# Nanobody design against a bacterial YdhG-like protein

The target is a bacterial protein containing a YdhG-like domain; the sequence used here may cover only one domain of it.

Target sequence: MTSPAHQAIIDKIDPQKRQEIQQLHDLITSIVPDWEQWETKGIMGWGRYSYQGSSKACSGEWFHIGLSANKTGLSVYIIPSDENGMLPEQAKDKLGVASIGKSCIRTKSITKLNLPELEKLLKQAKSIIDS

Starting nanobody: QVQLQESGGGLVEAGGSLRLSCLGSGLISLFNSVGWFRQAPGKEREFVASINIDTGTTNYADSVKGRFTISRDNAKNTVYLQMSSLKPEDTAVYYCAGFEGPFDEVWGQGTQVTVSS

This is the structural model for those sequences.
């Protein structure tokens, strides 16, 4: 089910990217159907929690999984970590053609991603949070 | 990924002023916050000032309150640190950093500020 907050963002995305974003949205929602859908900074979030950053520079609310698009591509955010650290970093060589930050996977197109590997990370994130 | 580049450092006499700039290669409005940090020789990097991108709320270390002002210009994709009433103990390499959520952070390379007595 797509929340009004997420639908408003999807409706503003360029039509050519909208199909790719909808596919990713459907995948994420199928894995975490009970997580709150909300938005921050134009990012569609699943799950909601409060954080205090590593420095006094920031605190706020964040998502456990995020999805966004811009002119240059799309981004999938996976925040939960395991004993080995952040999940996107651990899969850096397995995710296809993407720029990998600590918690963010950035790519020009869904066709550049290893979707089976992405799905694996999303399920790991669910397990970490729901356990 | 947005990259950050500091400029505006240099040598200044005590009591003087400098303005540091932190230029983003992409939109700094995508960060939750941007901050300035500094590291003096032999010391740990310390917080100086921050600005919340969404609210405009600023925070300052006690040691710089009333002397330093952080600001932003989203049109120029830049965050500034206006430093006044500089003291020799302000001598350090100054870094800007952008924070996206609790874990993603981007750091500039740093700019040297030297305050002579």
């Amino acid at each position: 089910m797509t929340s009004p907050a997420h639908q408003a963002i999807i409706d503003k995305i360029d039509p050519q990217k909208r199909q790719e974003i909808q596919q990713l949205h459907d995948l994420i929602t199928s894995i975490v159907p009970d997580w709150e859908q909300w938005e921050t900074k134009g990012i569609m979030g699943w799950g909601r929690y409060s954080y205090q950053g590593s420095s006094k520079a920031c605190s706020g609310e964040w998502f456990h999984i995020g999805l966004s698009a811009n002119k240059t591509g799309l981004s999938v955010y996976i925040i939960p970590s395991d004993e080995n650290g952040m999940l996107p970093e651990q899969a850096k060589d397995k995710l296809g053609v993407a720029s990998i930050g600590k918690s963010c996977i950035r790519t020009k197109s869904i066709t550049k991603l290893n979707l089976p590997e992405l799905e694996k990370l999303l399920k790991q994130a669910k397990s970490i949070i729901d356990s | 990924q947005v990259q950050l580049q500091e400029s505006g450092g240099g040598l200044v006499e005590a009591g003087g002023s400098l303005r540091l700039s932190c230029l983003g290669s992409g939109l700094i409005s995508l960060f939750n916050s941007v901050g300035w940090f500094r590291q003096a020789p032999g010391k740990e990097r310390e917080f100086v000032a921050s600005i919340n991108i969404d609210t405009g709320t600023t925070n300052y270390a006690d040691s710089v309150k009333g002397r330093f002002t952080i600001s932003r210009d989203n049109a120029k994709n830049t965050v500034y640190l206006q430093m006044s009433s500089l003291k020799p103990e302000d001598t350090a390499v100054y870094y800007c950093a952008g924070f996206e959520g609790p874990f993603d952070e981007v750091w500039g390379q740093g700019t040297q500020v030297t305050v002579s007595s």

The binding site combines strands, which carry the target's Y51, S59 and W62, with loops, which carry K41, the stretch from G53 to C58, I79 and M86. Residues are numbered sequentially along each chain, not by an antibody scheme.

All structures and binding changes here come from computation, and none has been measured in the lab. Each step makes one nanobody mutation in the best design so far and is compared with that design.

## 1. F31D

F31, in CDR1, hydrogen bonds to the target's K41 through its backbone. Replacing it with aspartate is predicted to destabilize the complex severely, and the mutation is dropped.

The variant has no reliable modelled placement. A backbone bond does not explain this sensitivity, but the aromatic ring may support the shape of CDR1 in a way that a small, charged group cannot.

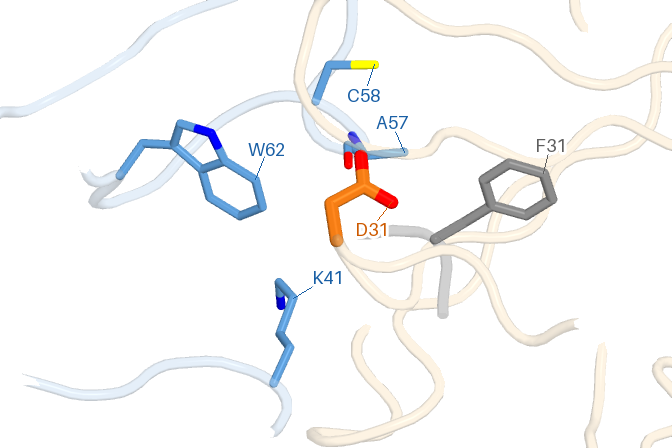
F31D near the target's K41, A57, C58 and W62, with the old side chain in gray, the new one in orange and target residues in blue. The close-ups each come from a single predicted structure, whose polar contacts are dashed; only those that persist from model to model count as bonds in the text.

## 2. L30R

L30, also in CDR1, only grazes the target's K41. With arginine here, computed binding is essentially unchanged, so leucine stays.

R30 is just as marginal a contact, which suggests that this side chain contributes little to the interface.

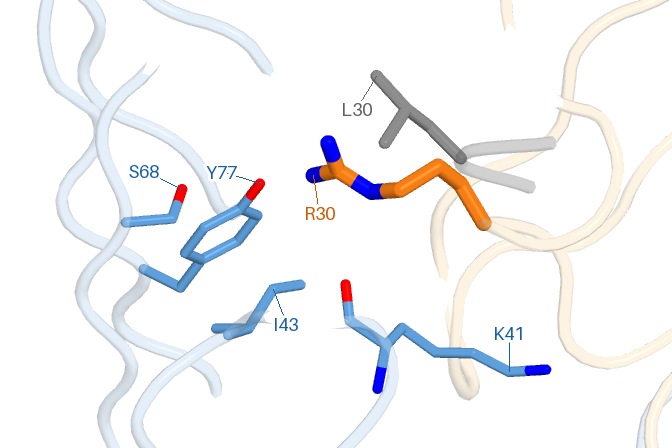
L30R with the target's K41, I43, S68 and Y77.

## 3. S33W

S33 in CDR1 makes a hydrogen bond to the backbone of the target's A57. The tryptophan variant comes out ahead in the prediction and becomes the best design so far.

W33 lies against the target's C58 and hydrogen bonds to the backbone of S59. The indole probably suits this loop because it offers both a broad packing surface and an NH donor.

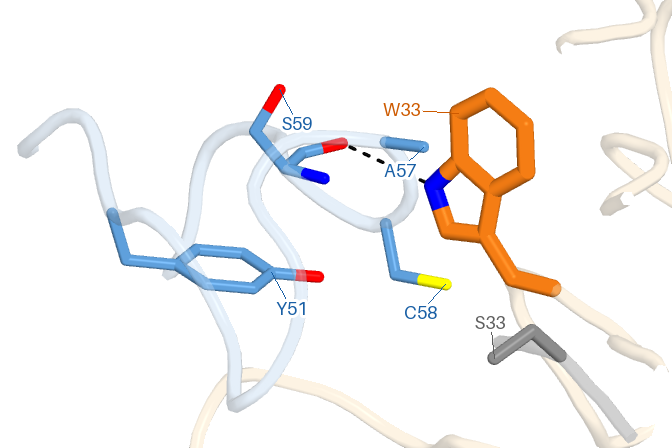
S33W with the target's Y51, A57, C58 and S59.

## 4. D54P

D54, in CDR2, forms a salt bridge with the target's K41. Proline is expected to hurt binding badly and is not kept.

No dependable pose emerges. Proline removes the negative charge and restricts the backbone, and either could be responsible.

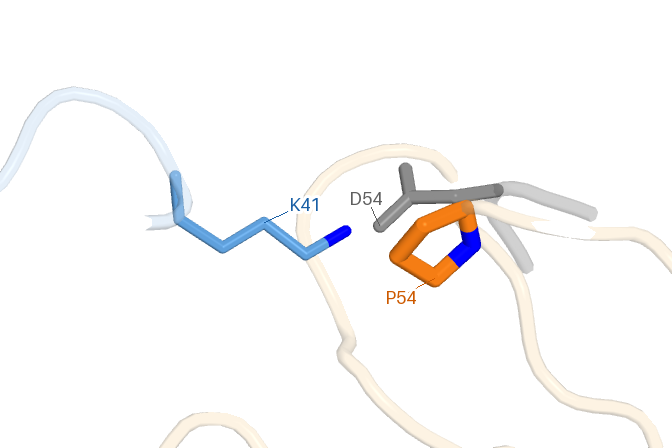
D54P beside the target's K41, with the variant laid onto the earlier design's pose.

## 5. G101N

G101, in CDR3, makes light contact with the target's Y51 and W62. Computed binding goes down sharply with asparagine, so glycine remains.

N101 presses against W62 and the nanobody shifts. Its E105 gains hydrogen bonds to the target's S54, but its F103 loses contact with I79. There may be too little room for a side chain here, or the loop may need glycine's backbone freedom.

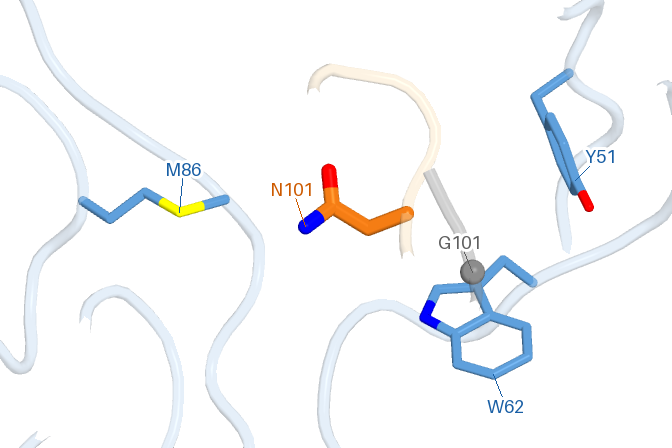
G101N with the target's Y51, W62 and M86.

## 6. E100M

In the best design so far, E100 of CDR3 rests against the target's W62. Methionine is predicted to stabilize the complex and is carried forward along with W33.

M100 touches the same tryptophan. A flexible, nonpolar side chain likely fits this aromatic surface better than a carboxylate, which is costly to shield from water.

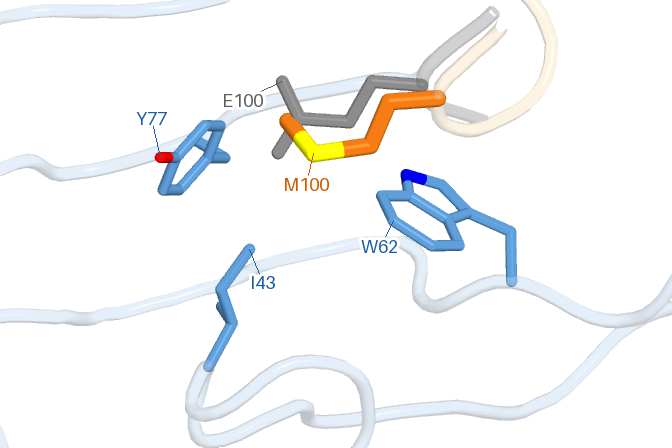
E100M with the target's I43, W62 and Y77.

## 7. D54Q

This step swaps D54, the salt bridge partner of the target's K41, for glutamine. The variant is predicted to bind far worse and is discarded.

Its position on the target is uncertain. Glutamine lacks proline's backbone restriction, so the lost charge looks like a shared cause, perhaps compounded here by extra length.

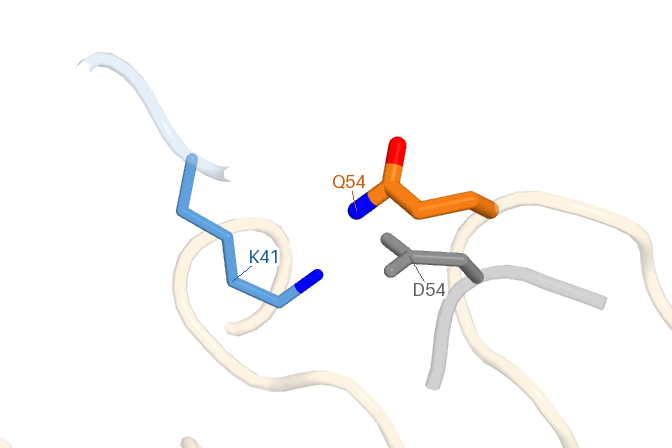
D54Q beside the target's K41.

## 8. F103V

F103 in CDR3 sits against the target's I79 and M86. Changing it to valine is expected to help, and V103 joins the best design so far.

Valine keeps the M86 contact without reaching I79, while the nanobody's D104 gains a hydrogen bond to the target's S103. The smaller hydrophobic group may let this part of CDR3 settle more comfortably.

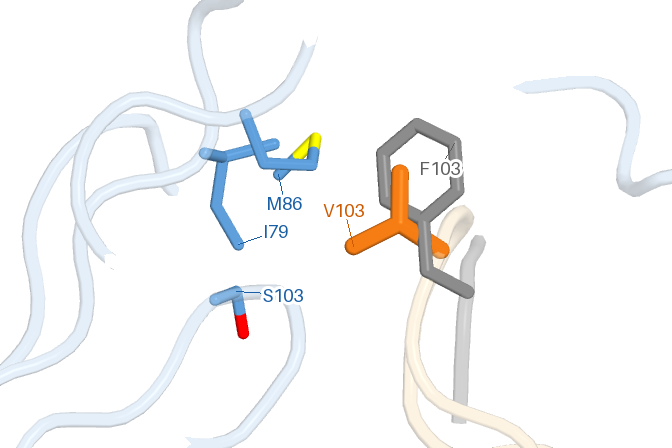
F103V with the target's I79, M86 and S103.

## 9. W33M

W33 contacts the target's C58 and bonds to the backbone of S59. Methionine comes out behind in the prediction, so tryptophan is retained.

M33 touches A57 and C58 but has no donor for the S59 bond. The nanobody's N59 also loses its hydrogen bond to the backbone of A57. Hydrophobic contact alone apparently does not replace the indole.

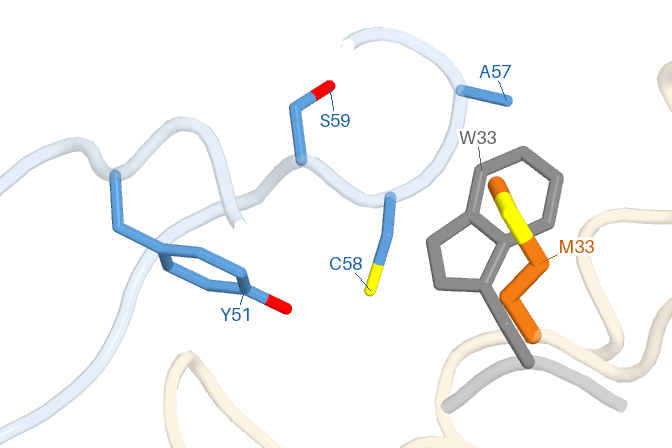
W33M with the target's Y51, A57, C58 and S59.

## 10. D54N

Asparagine replaces the aspartate that pairs with the target's K41, keeping its shape but removing its charge. Computed binding goes down, and D54 stays.

N54 still hydrogen bonds to K41, though the nanobody's N59 loses its bond to the backbone of A57. The predicted penalty is milder than with proline or glutamine, albeit in a later design. Together, the three suggest that a short polar group does part of the job and the charge adds the rest.

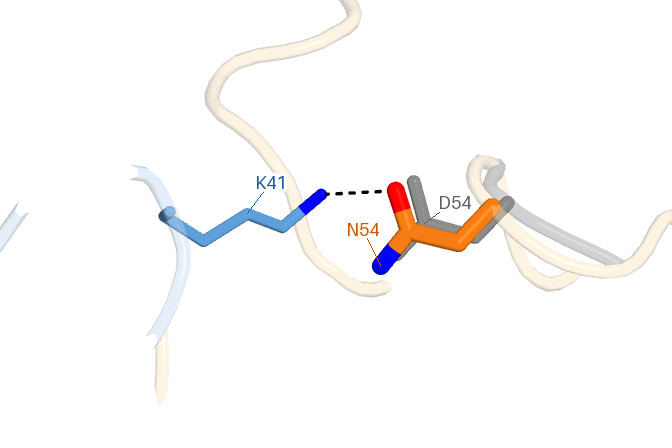
D54N beside the target's K41.

## 11. N59S

The nanobody's N59, in CDR2, leans on the target's A57 and hydrogen bonds to its backbone. Serine leaves predicted binding about the same and is not adopted.

The shorter side chain hardly reaches A57, and framework residue F47 loses its contact there too. These interactions seem dispensable, so the lost N59 bond probably does not account for steps 9 and 10.

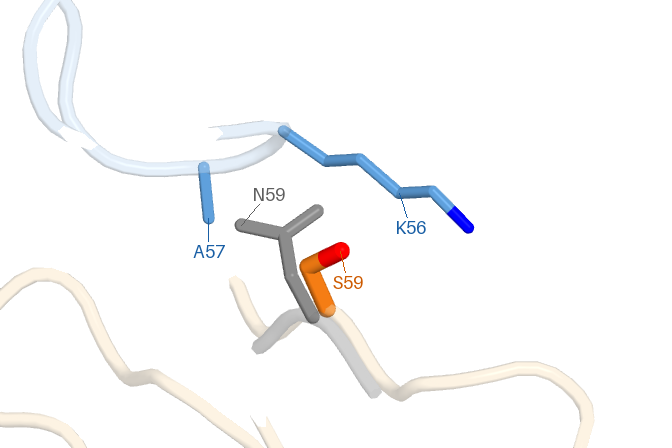
N59S with the target's K56 and A57.

## 12. M100F

M100 now lies against the target's W62 and Y77. The phenylalanine variant comes out level in the prediction, and methionine is kept.

F100 preserves both contacts and adds I43, while the nanobody's E105 gains a hydrogen bond to the target's S54. The patch appears to accept either hydrophobic residue, with no predicted reward for the extra contacts.

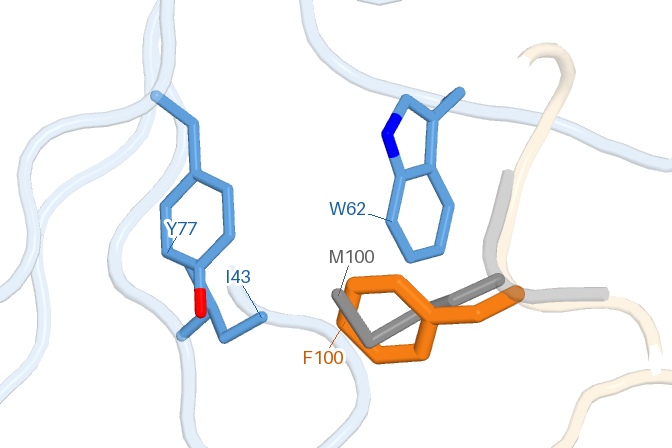
M100F with the target's I43, W62 and Y77.

## 13. W33S

This mutation restores the starting serine in place of W33, which touches the target's C58 and bonds to the backbone of S59. The reversion is predicted to destabilize the complex and is set aside.

S33 again bonds to the backbone of A57. The nanobody's N32 gains a hydrogen bond to the target's Y51, and its S50 and F99 pick up contact with A57 as its N59 lets go. These rearrangements apparently cannot make up for the missing ring, in agreement with step 3.

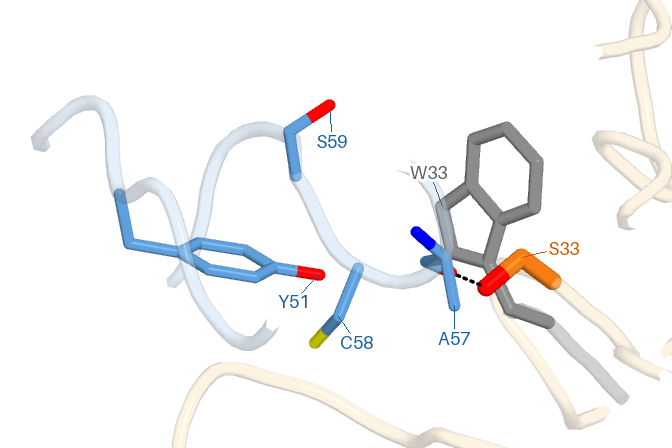
W33S with the target's Y51, A57, C58 and S59.

## 14. P102F

P102 in CDR3 nestles against the target's Y51 and W62. Phenylalanine is expected to hurt greatly, so proline is retained.

The prediction gives no trustworthy arrangement of the complex. Proline's compact ring probably both fits these aromatics and shapes the loop, whereas phenylalanine is bulkier and leaves the backbone freer.

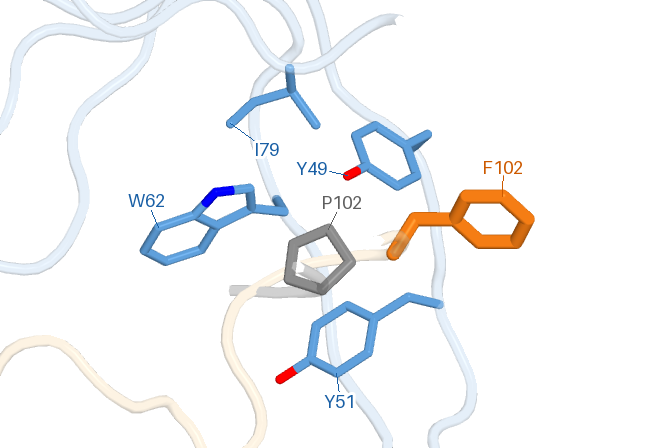
P102F with the target's Y49, Y51, W62 and I79.

## 15. F99S

F99, in CDR3, contacts the target's C58. With serine, the nanobody is predicted to bind better, and the mutation is kept.

S99 itself only brushes Y51, but the nanobody's N32 now hydrogen bonds to Y51 and fits against both Y51 and G60. Hydrogen bonds are lost from W33 to the target's S59, from N59 to A57 and from D104 to S103. Removing the ring may give CDR1 room to settle against the target, although the contacts alone do not show why this trade is favorable.

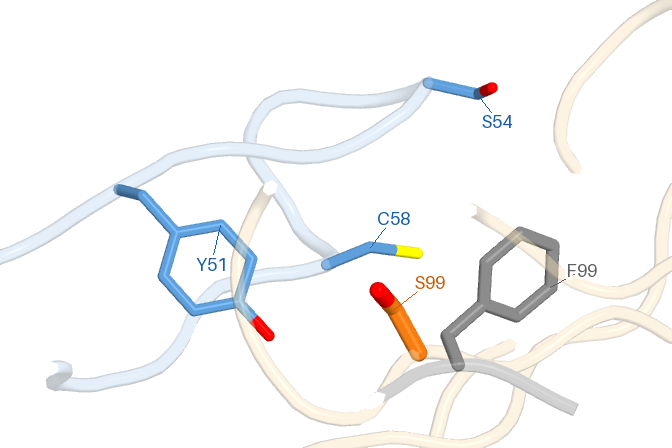
F99S with the target's Y51, S54 and C58.

## The final design

The best design overall is S33W/F99S/E100M/F103V, which is predicted to bind far better than the starting nanobody and has a confidently modelled interface.

Final nanobody: QVQLQESGGGLVEAGGSLRLSCLGSGLISLFNWVGWFRQAPGKEREFVASINIDTGTTNYADSVKGRFTISRDNAKNTVYLQMSSLKPEDTAVYYCAGSMGPVDEVWGQGTQVTVSS

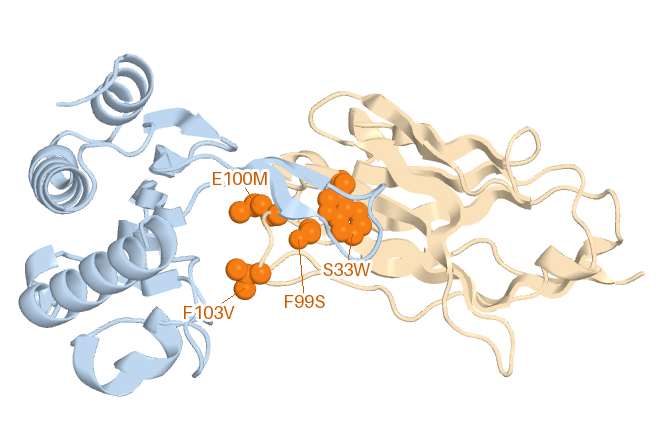
The final complex, with the target in pale blue, the nanobody in pale orange and side chains that differ from the start as orange spheres.

## What the target wants from a binder

The predictions favor a short, negatively charged side chain at nanobody position 54 to pair with the target's K41, which the backbones of S29 and F31 also engage. They favor tryptophan at position 33. In the final model it lies against the target's Y51, G53, C58 and S59 without its earlier hydrogen bond, so its broad surface may matter most. Framework residues F37 and F47 cover more of the same target loop.

In CDR3, the predictions favor a small serine at 99, methionine or phenylalanine at 100 against the target's W62, and glycine and proline at 101 and 102 beside Y51 and W62. Valine is preferred to phenylalanine at 103, where it ends up touching the target's I79, M86 and K102. The neighboring D104 forms a salt bridge with K102, and E105 hydrogen bonds to S54.

The changes to avoid, going by the predictions, are removing the charge at 54, shrinking W33, adding bulk at 101 or 102, and putting aspartate at 31. Nanobody positions 30 and 59 are indifferent to the substitutions tried.